# Mutating a minibinder against a META domain protein

An arginine reaches out from a strand of our target, offering a positive tip for an acid to pair with and a long stem for a nonpolar group to rest against. The target is a META domain-containing protein from Neptunomonas concharum, and we approach it with a 92-residue minibinder. Every structure here is modelled, and every verdict on binding is a prediction drawn from the modelled interface, with nothing measured.

Here is the target: MFPMLRTVLISLSTSLLLGCQPMHKGETNPVAEPVSSSVLAGSDWSIQAIAGRPVMASTSLSIHFEPQGKLSGFAGCNRFMGRYELSGTKLTIGPLATTRKLCAGPAMSQEQLLLLALEEPLEVRHNPSKSGVISLISAENEQTLLVLK

And here is the starting binder: NWDDIEFIFLPYGDTFEVYMFLDEDESDEAKENAKKNFKKLVEALKKEGYKIEPKEGTTPNAALRGEITIYTDDTPEEKKKILAFIEKIISQ

Co-folded model of the target and the binder:
């Protein structure tokens, strides 16, 4: 009485766990291809997404890779400035300086996410299926942090 | 007055950069005042003996972008002196 009931339950649970735990690798789009970070030099971009979240339609986010390693942009409420370096497929942004305006809470939250993403070590990739689109990837964990167009 | 003007100060190596912005939504009077104040700051920096390169333009979402590159020694002391001087000018 005692052994048969428990043996059946344990066997079914073990078999299901072994056979049915595939992780879907496809939660991300096909990986964008590496591209020379030099494609950024002297260019202007609209930021489309931050860490997989579309930029709020009520905001306009931009980044400008100015000559002589100067970076500038608009984070939806505040402007930001800093320095950048391009090496191979890598983008490194130094400390950012910002204006100090106060805006609605959602806009400020989005701005904070953008500024944090820009301060991470970044890999530059392009999406081969989308002309004129660049992705900035965390060098630490390969998460797509920013989508530029 | 300087109330409608947003600033960014960017010390970097042998430069101290000053950026002045006026939002698009500001009146024509505010735009004219901002241009006058940019020239006033440029003039005050020159009179103090700083080596500078001023530039004026626009950028998305701003009616004015004023830029002053100040050439300086790469020391915290010089950066602090420049900032204090600018803050004195904009507080007058």
């Amino acid at each position: 009485m005692f052994p048969m009931l428990r043996t059946v339950l344990i066997s079914l649970s073990t078999s299901l766990l072994l056979g049915c735990q595939p992780m879907h690798k496809g939660e991300t789009n096909p990986v964008a291809e590496p591209v020379s970070s030099s494609v950024l030099a002297g260019s202007d971009w609209s930021i489309q997404a931050i860490a997989g979240r579309p930029v709020m339609a009520s905001t306009s986010l931009s980044i400008h890779f100015e000559p002589q390693g100067k970076l500038s942009g608009f984070a939806g409420c505040n402007r930001f400035m800093g320095r950048y370096e391009l090496s191979g497929t890598k983008l490194t942004i130094g400390p950012l300086a910002t204006t100090r305006k106060l805006c609605a809470g959602p806009a400020m939250s989005q701005e904070q996410l953008l500024l944090l993403a820009l301060e991470e070590p970044l890999e530059v990739r392009h999406n081969p299926s989308k002309s004129g689109v660049i992705s900035l990837i965390s060098a630490e964990n390969e998460q797509t942090l920013l989508v530029l167009k | 007055n300087w109330d409608d003007i947003e600033f960014i100060f960017l010390p970097y190596g042998d430069t101290f950069e000053v950026y002045m912005f006026l939002d698009e939504d500001e009146s024509d009077e505010a735009k004219e005042n901002a241009k006058k104040n940019f020239k006033k700051l440029v003039e005050a920096l020159k009179k103090e003996g700083y080596k500078i390169e001023p530039k004026e333009g626009t950028t998305p979402n701003a009616a004015l972008r004023g830029e002053i590159t100040i050439y300086t020694d790469d020391t915290p002391e010089e950066k602090k002196k420049i900032l204090a001087f600018i803050e004195k000018i904009i507080s007058q």

That arginine is the target's R79. At the start, the binder's first strand lays I8 against target residues R79 to M81 and A97 to T99, with L10 and Y12 further along. Binder E17, D23, R65 and E67 form salt bridges with target R83, K101, E66 and K70, respectively. We make each variant from the working design, the best so far.

## P60D/R65L

Within the binder, the P60D/R65L change leaves predicted affinity about the same. Binder loop residues 60 and 61 lose their backbone hydrogen bonds to target R79. Leucine at 65 gives up a salt bridge with target E66, but also removes a positive charge near target K70, so the effects may offset each other. We keep the starting design.

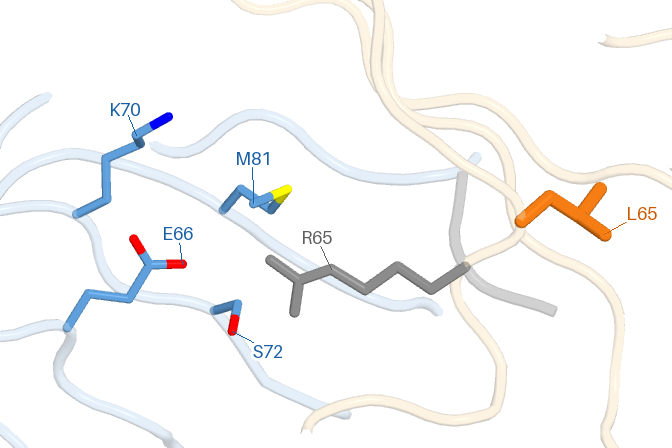
R65L beside target E66, K70, S72 and M81, with the old side chain gray, the new one orange and target residues blue. Dashes in these pictures mark polar contacts in a single prediction; the text counts only contacts that most of the models share.

## F9M/N61E/A62M

As for F9M/N61E/A62M, the binder ends up binding far worse in the prediction. Before, binder N61 touches target F74 and hydrogen-bonds through the backbone to R79, while F9 and A62 only graze the target. Afterward the model cannot place the binder reliably. Longer side chains near R79 may crowd it, but we cannot separate the mutations, and we drop them.

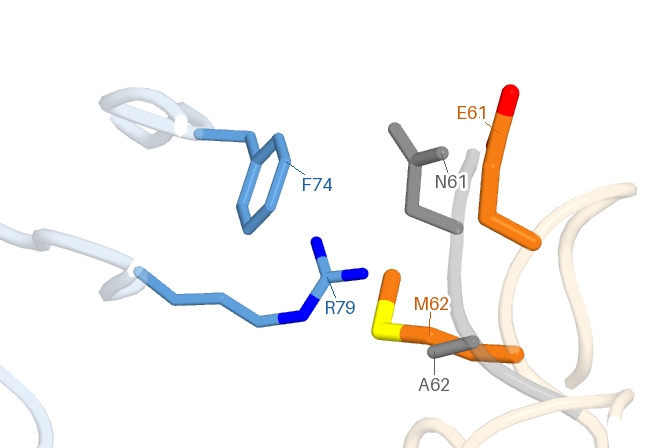
N61E/A62M laid onto the earlier pose, near target F74 and R79.

## F7Y/N61D

If the binder undergoes F7Y/N61D, its complex is predicted to form more readily. Y7 brushes target T98 and T99 just as phenylalanine does. In the loop, D61 trades asparagine's contacts for a salt bridge with target R79, plausibly helpful because it adds a complementary charge without adding length. Elsewhere, binder F21 reaches target T99, and binder R65 loses its bridge. This becomes the working design.

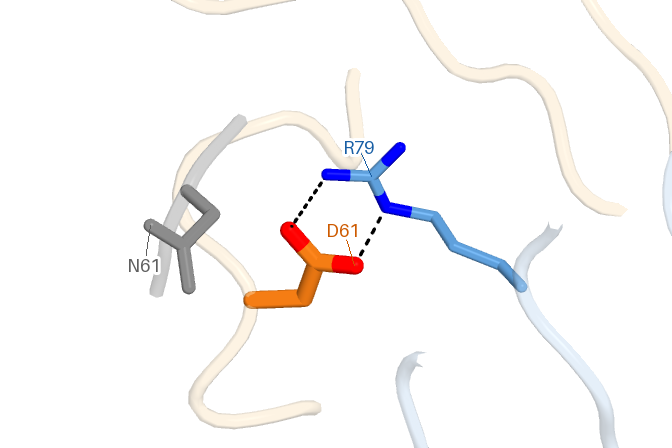
N61D at target R79, with the old binder laid onto the new pose.

## Y19Q/F21Y

Within the binder, the Y19Q/F21Y change sharply decreases predicted affinity. On the binder's second strand, Y19 covers target M81 and hydrogen-bonds to K70, while F21 lies against target R79 and T99. The variant has no dependable pose. Both mutations add polarity, which probably suits the methionine and the arginine's stem poorly. We keep both original rings.

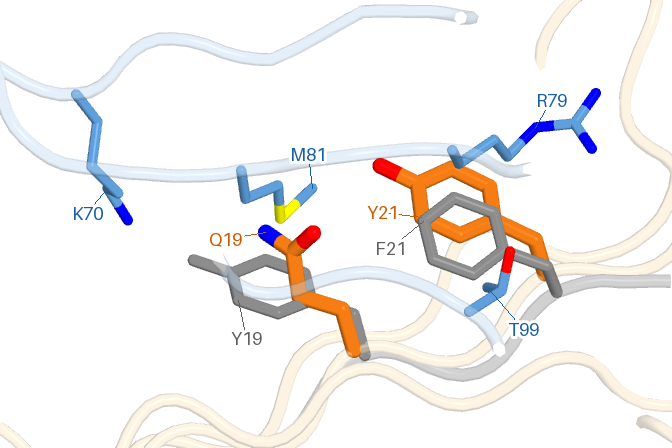
Y19Q/F21Y laid onto the earlier pose, among target K70, R79, M81 and T99.

## A63L/E67V

As for A63L/E67V, modelled binding ends up much weaker. On the binder's fourth strand, leucine turns alanine's faint touch on target R79 into real packing, while valine loses glutamate's light contact with target K70. Those contacts hardly explain so large a drop, though losing an acid near a lysine may contribute. We leave both behind.

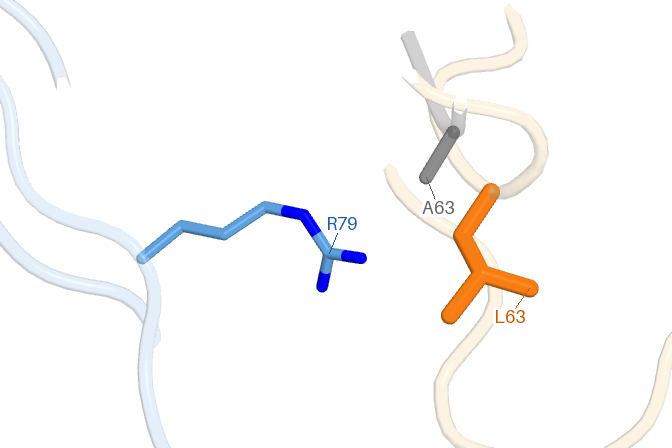
A63L next to target R79.

## T59H

If the binder undergoes T59H, we expect its complex to form more readily. Threonine, on the third strand, has no lasting target contact, whereas the longer histidine hydrogen-bonds to target S72. Binder E6 also gains salt bridges with target R79 and K101, while binder E17 and Y19 lose polar links to target K70. The benefit belongs to this mutation, though perhaps partly through that rearrangement. We carry H59 forward.

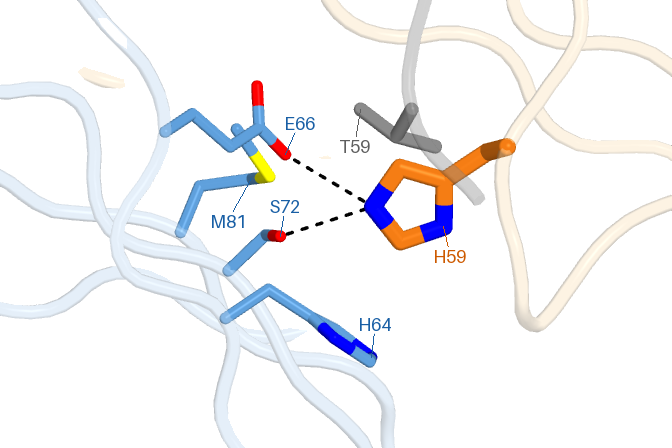
T59H among target H64, E66, S72 and M81.

## L10E/E17R/Y19M

Within the binder, the L10E/E17R/Y19M change greatly lowers computed affinity, leaving no credible docking. Beforehand, binder L10 sits against target G82 and A97, E17 pairs with target R83, and Y19 covers target M81. The variant puts an acid on a nonpolar patch, swaps that pairing for like charges and removes a ring. Any of these could hurt, and we keep none.

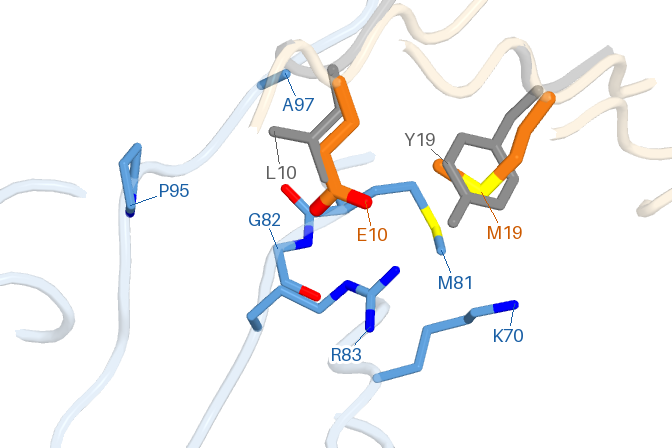
L10E/Y19M laid onto the earlier pose, near target K70, M81, G82, R83, P95 and A97.

## Y12L/G13P/T15Q

As for Y12L/G13P/T15Q, the binder ends up with better predicted binding. Leucine keeps tyrosine's contact with target R83 and adds P95, which binder L10 now reaches too. The leucines plausibly fit well around the proline's nonpolar ring. Binder Q15 newly grazes R83, and P13, still away from the target, may stiffen its loop. We adopt all three without knowing their separate contributions.

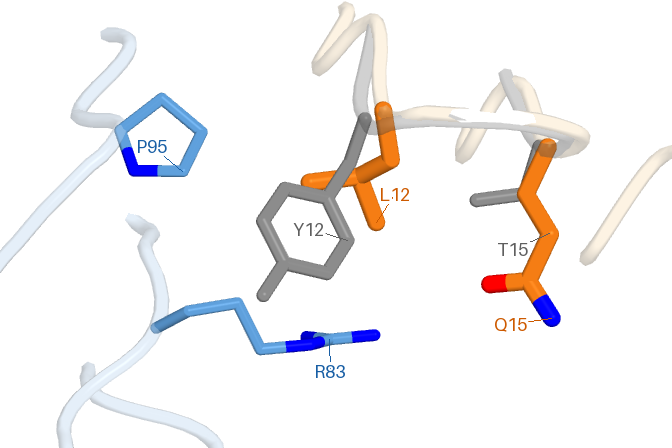
Y12L/T15Q beside target R83 and P95.

## K51T

If the binder undergoes K51T, its complex is predicted to form about as readily. Neither lysine nor threonine at this third-strand position holds a contact with the target, which fits the lack of effect. We stay with K51.

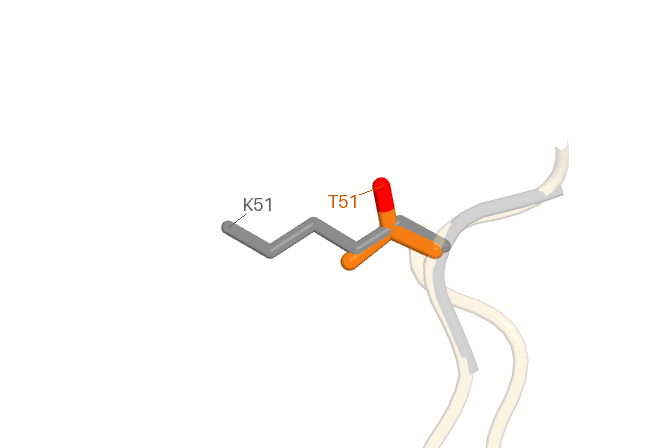
K51T, with no target residue close enough to draw.

## Y7I/F9A/L12A

Within the binder, the Y7I/F9A/L12A change cuts predicted affinity steeply. Binder positions 7 and 9 touch the target only lightly, before and after, but A12 loses target P95 and merely skims R83. The binder shifts, its I8 leaving target T98 and its L10 exchanging target P95 and A97 for R83. Shrinking these side chains probably loosens the first strand's fit, and we discard the set.

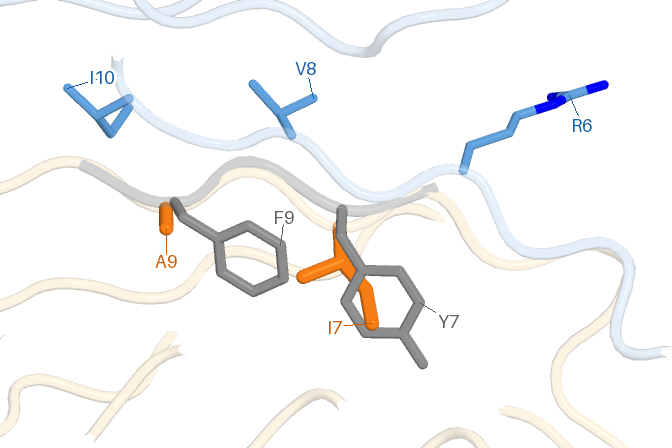
Y7I/F9A near target R6, V8 and I10, with the old binder laid onto the new pose.

## L10D/L12K/R65E

As for L10D/L12K/R65E, the binder ends up binding far worse in the model, and its placement becomes uncertain. Charges replace the leucines that cover target G82, R83, P95 and A97. Judging from the earlier pose, binder K12 would face target R83 and binder E65 would face target E66, so repulsion may compound the lost packing. The working design stands.

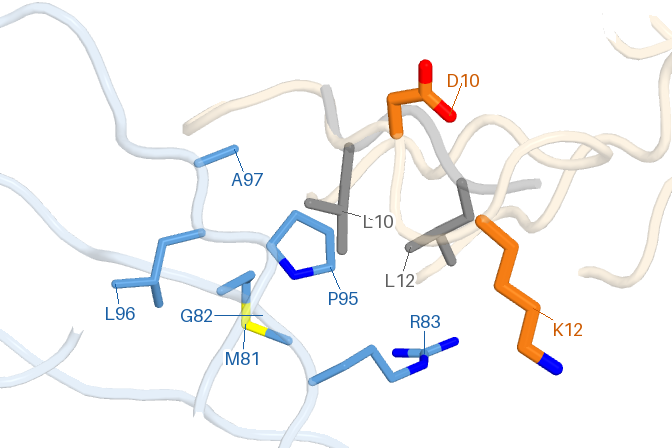
L10D/L12K laid onto the earlier pose, over target M81 to R83 and P95 to A97.

## F9L/A62G

If the binder undergoes F9L/A62G, its complex is expected to form more readily. L9 still grazes target A97 and now R100, while G62 loses alanine's faint contact with target R79. The larger changes lie elsewhere: binder D61 exchanges hydrogen bonds to target S62, H64 and R79 for a salt bridge with R79, binder P60 meets target E66, and binder E87 pairs with R100. Glycine may let the loop resettle, though that is untested. Both mutations join the working design.

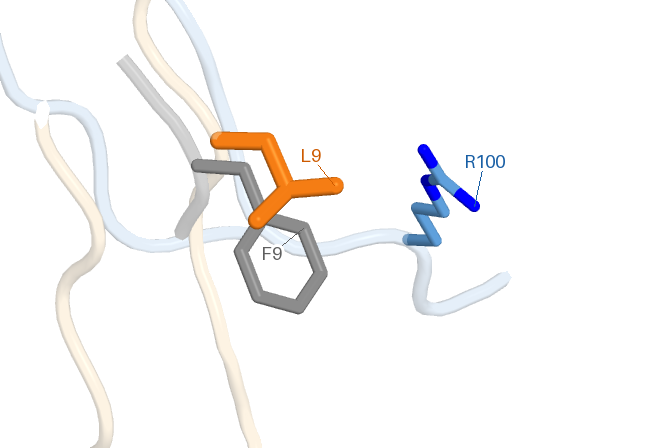
F9L near target R100.

## P11V/D61Y/E67Q

Within the binder, the P11V/D61Y/E67Q change strongly decreases predicted affinity, and no trustworthy pose remains. Binder P11 only brushes target P95, but D61 and E67 form salt bridges with target R79 and K70. Neutral replacements cannot supply those charges, a likely cost, although replacing proline may also disturb the strand. We set the variant aside.

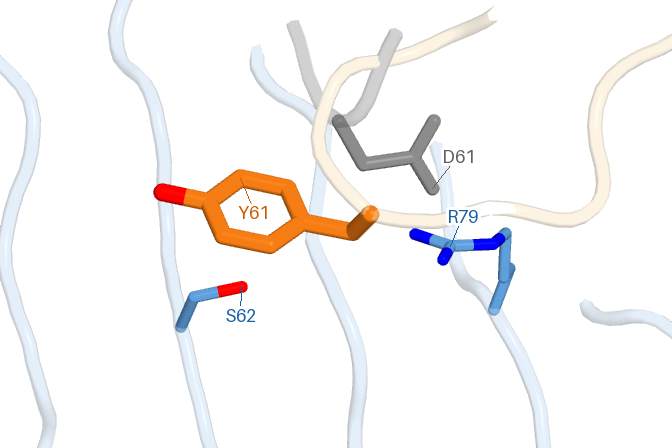
D61Y near target S62 and R79.

## L10Y/L12F/D61M

As for L10Y/L12F/D61M, predicted binding ends up far poorer, without a convincing pose. The binder's leucines lie over target G82, R83 and P95 to A97, where aromatic rings may be too bulky. Methionine also removes the acid that pairs with target R79, so we cannot blame size alone. We retain the leucines and D61.

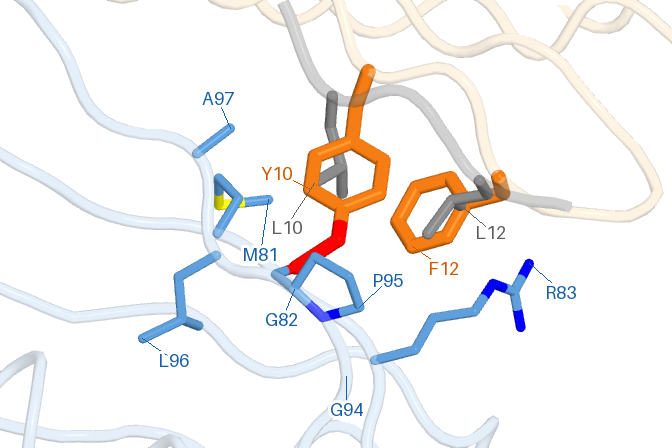
L10Y/L12F by target M81 to R83 and G94 to A97.

## E6H/F21Y

If the binder undergoes E6H/F21Y, its modelled complex forms much less readily. H6 rests against target T99 and K101 but lacks glutamate's salt bridges to R79 and K101. Y21 keeps target R79 and loses M81, and the binder's leucines slip off target P95. Binder D23 takes up K101, apparently without making good the losses. Neither mutation is kept.

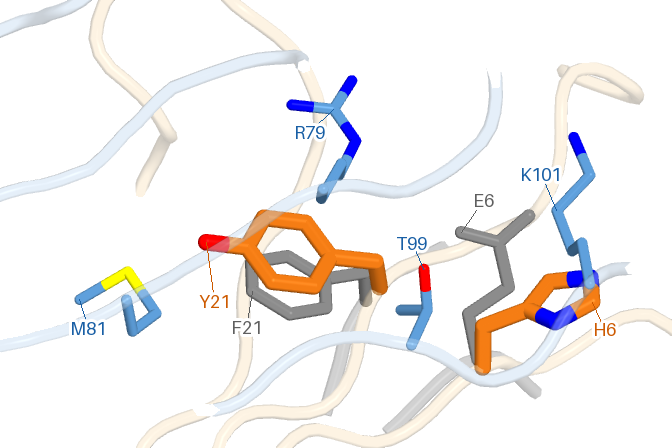
E6H/F21Y among target R79, M81, T99 and K101.

## E87Q

Within the binder, the E87Q change has essentially no effect on predicted affinity. Glutamine, on the second helix, gives up the salt bridge with target R100, suggesting that this pairing contributes little. We keep E87.

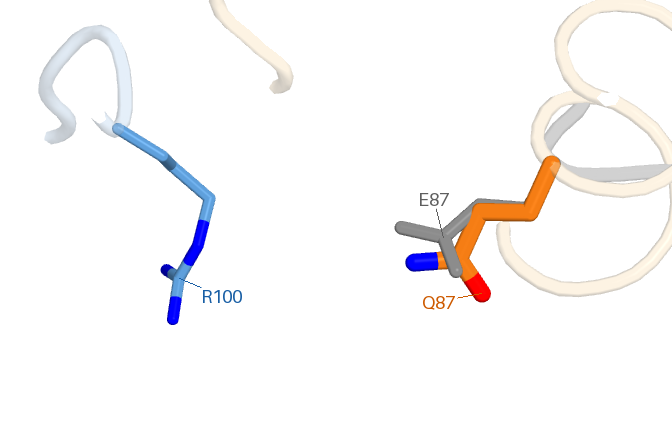
E87Q beside target R100.

## E6Q/R65I

As for E6Q/R65I, the binder ends up with much weaker predicted binding. Q6 touches target T99 and K101, but the bridges to R79 and K101 vanish, and binder D23 again takes up the lysine. I65 loses target E66, and binder Y19 and P60 also shed contacts. Since the earlier variant containing R65L is tolerated, suspicion falls on position 6, though the backgrounds differ. We discard this pair.

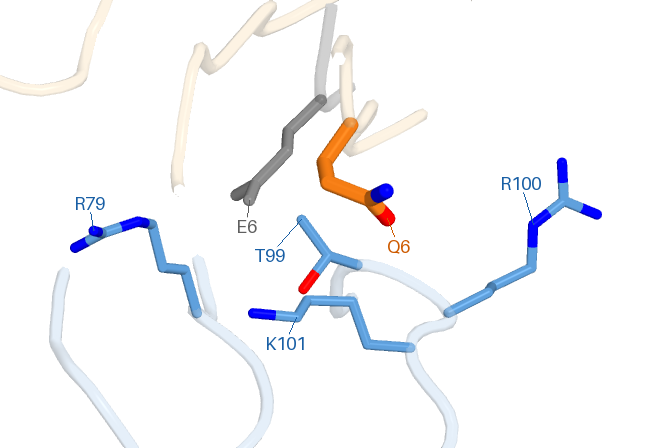
E6Q among target R79, T99, R100 and K101.

## E6L/I8N/L10V

If the binder undergoes E6L/I8N/L10V, its complex is predicted to form far less readily. L6 abandons the salt bridges and moves onto target M81 and A97 to T99, ground that binder I8 covers in the working design. Polar N8 only grazes A97, and the shorter V10 retains just target P95. The strand seems to have slid from its seat, and we keep the working design.

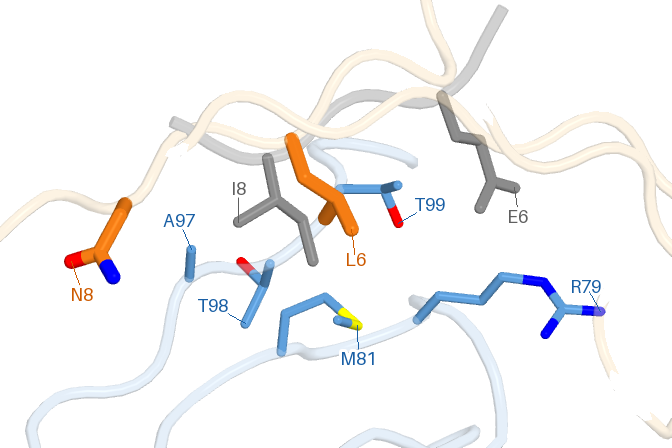
E6L/I8N near target R79, M81 and A97 to T99, with the old binder laid onto the new pose.

## What this target wants

Our best design carries F7Y/F9L/Y12L/G13P/T15Q/T59H/N61D/A62G. It has a confidently modelled interface and is predicted to bind far better than the start.

Here is its sequence: NWDDIEYILLPLPDQFEVYMFLDEDESDEAKENAKKNFKKLVEALKKEGYKIEPKEGTHPDGALRGEITIYTDDTPEEKKKILAFIEKIISQ

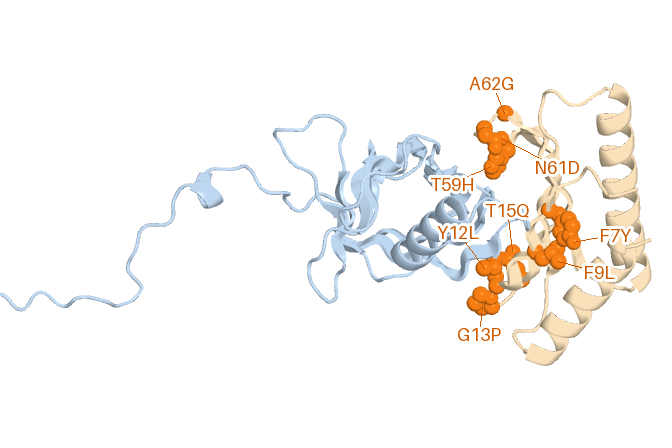
The final complex, with the target pale blue, the binder pale orange and side chains that differ from the start as orange spheres.

The predictions favor a row of medium-sized aliphatic side chains on the binder's first strand, with I8, L10 and L12 covering target R79 to R83 and P95 to T99. Beside them, they favor the rings of binder Y19 and F21 over target M81.

Around that center, they favor acids facing the target's positive charges: binder E6 at R79 and K101, D23 and a short D61 at R79, E17 at R83, and E67 at K70. Histidine at binder position 59 is the one gain isolated by a single mutation, although its hydrogen bond is not among the final design's main contacts. Binder positions 51 and 87 appear tolerant, and perhaps 65 as well.

The predictions disfavor variants that put charged, polar, smaller or aromatic residues into the aliphatic row, make position 21 more polar, or remove the acids at 6, 61 and 67. Because those mutations come in combinations, the evidence is firmer for the overall pattern, a snug nonpolar center edged with acids, than for any one position.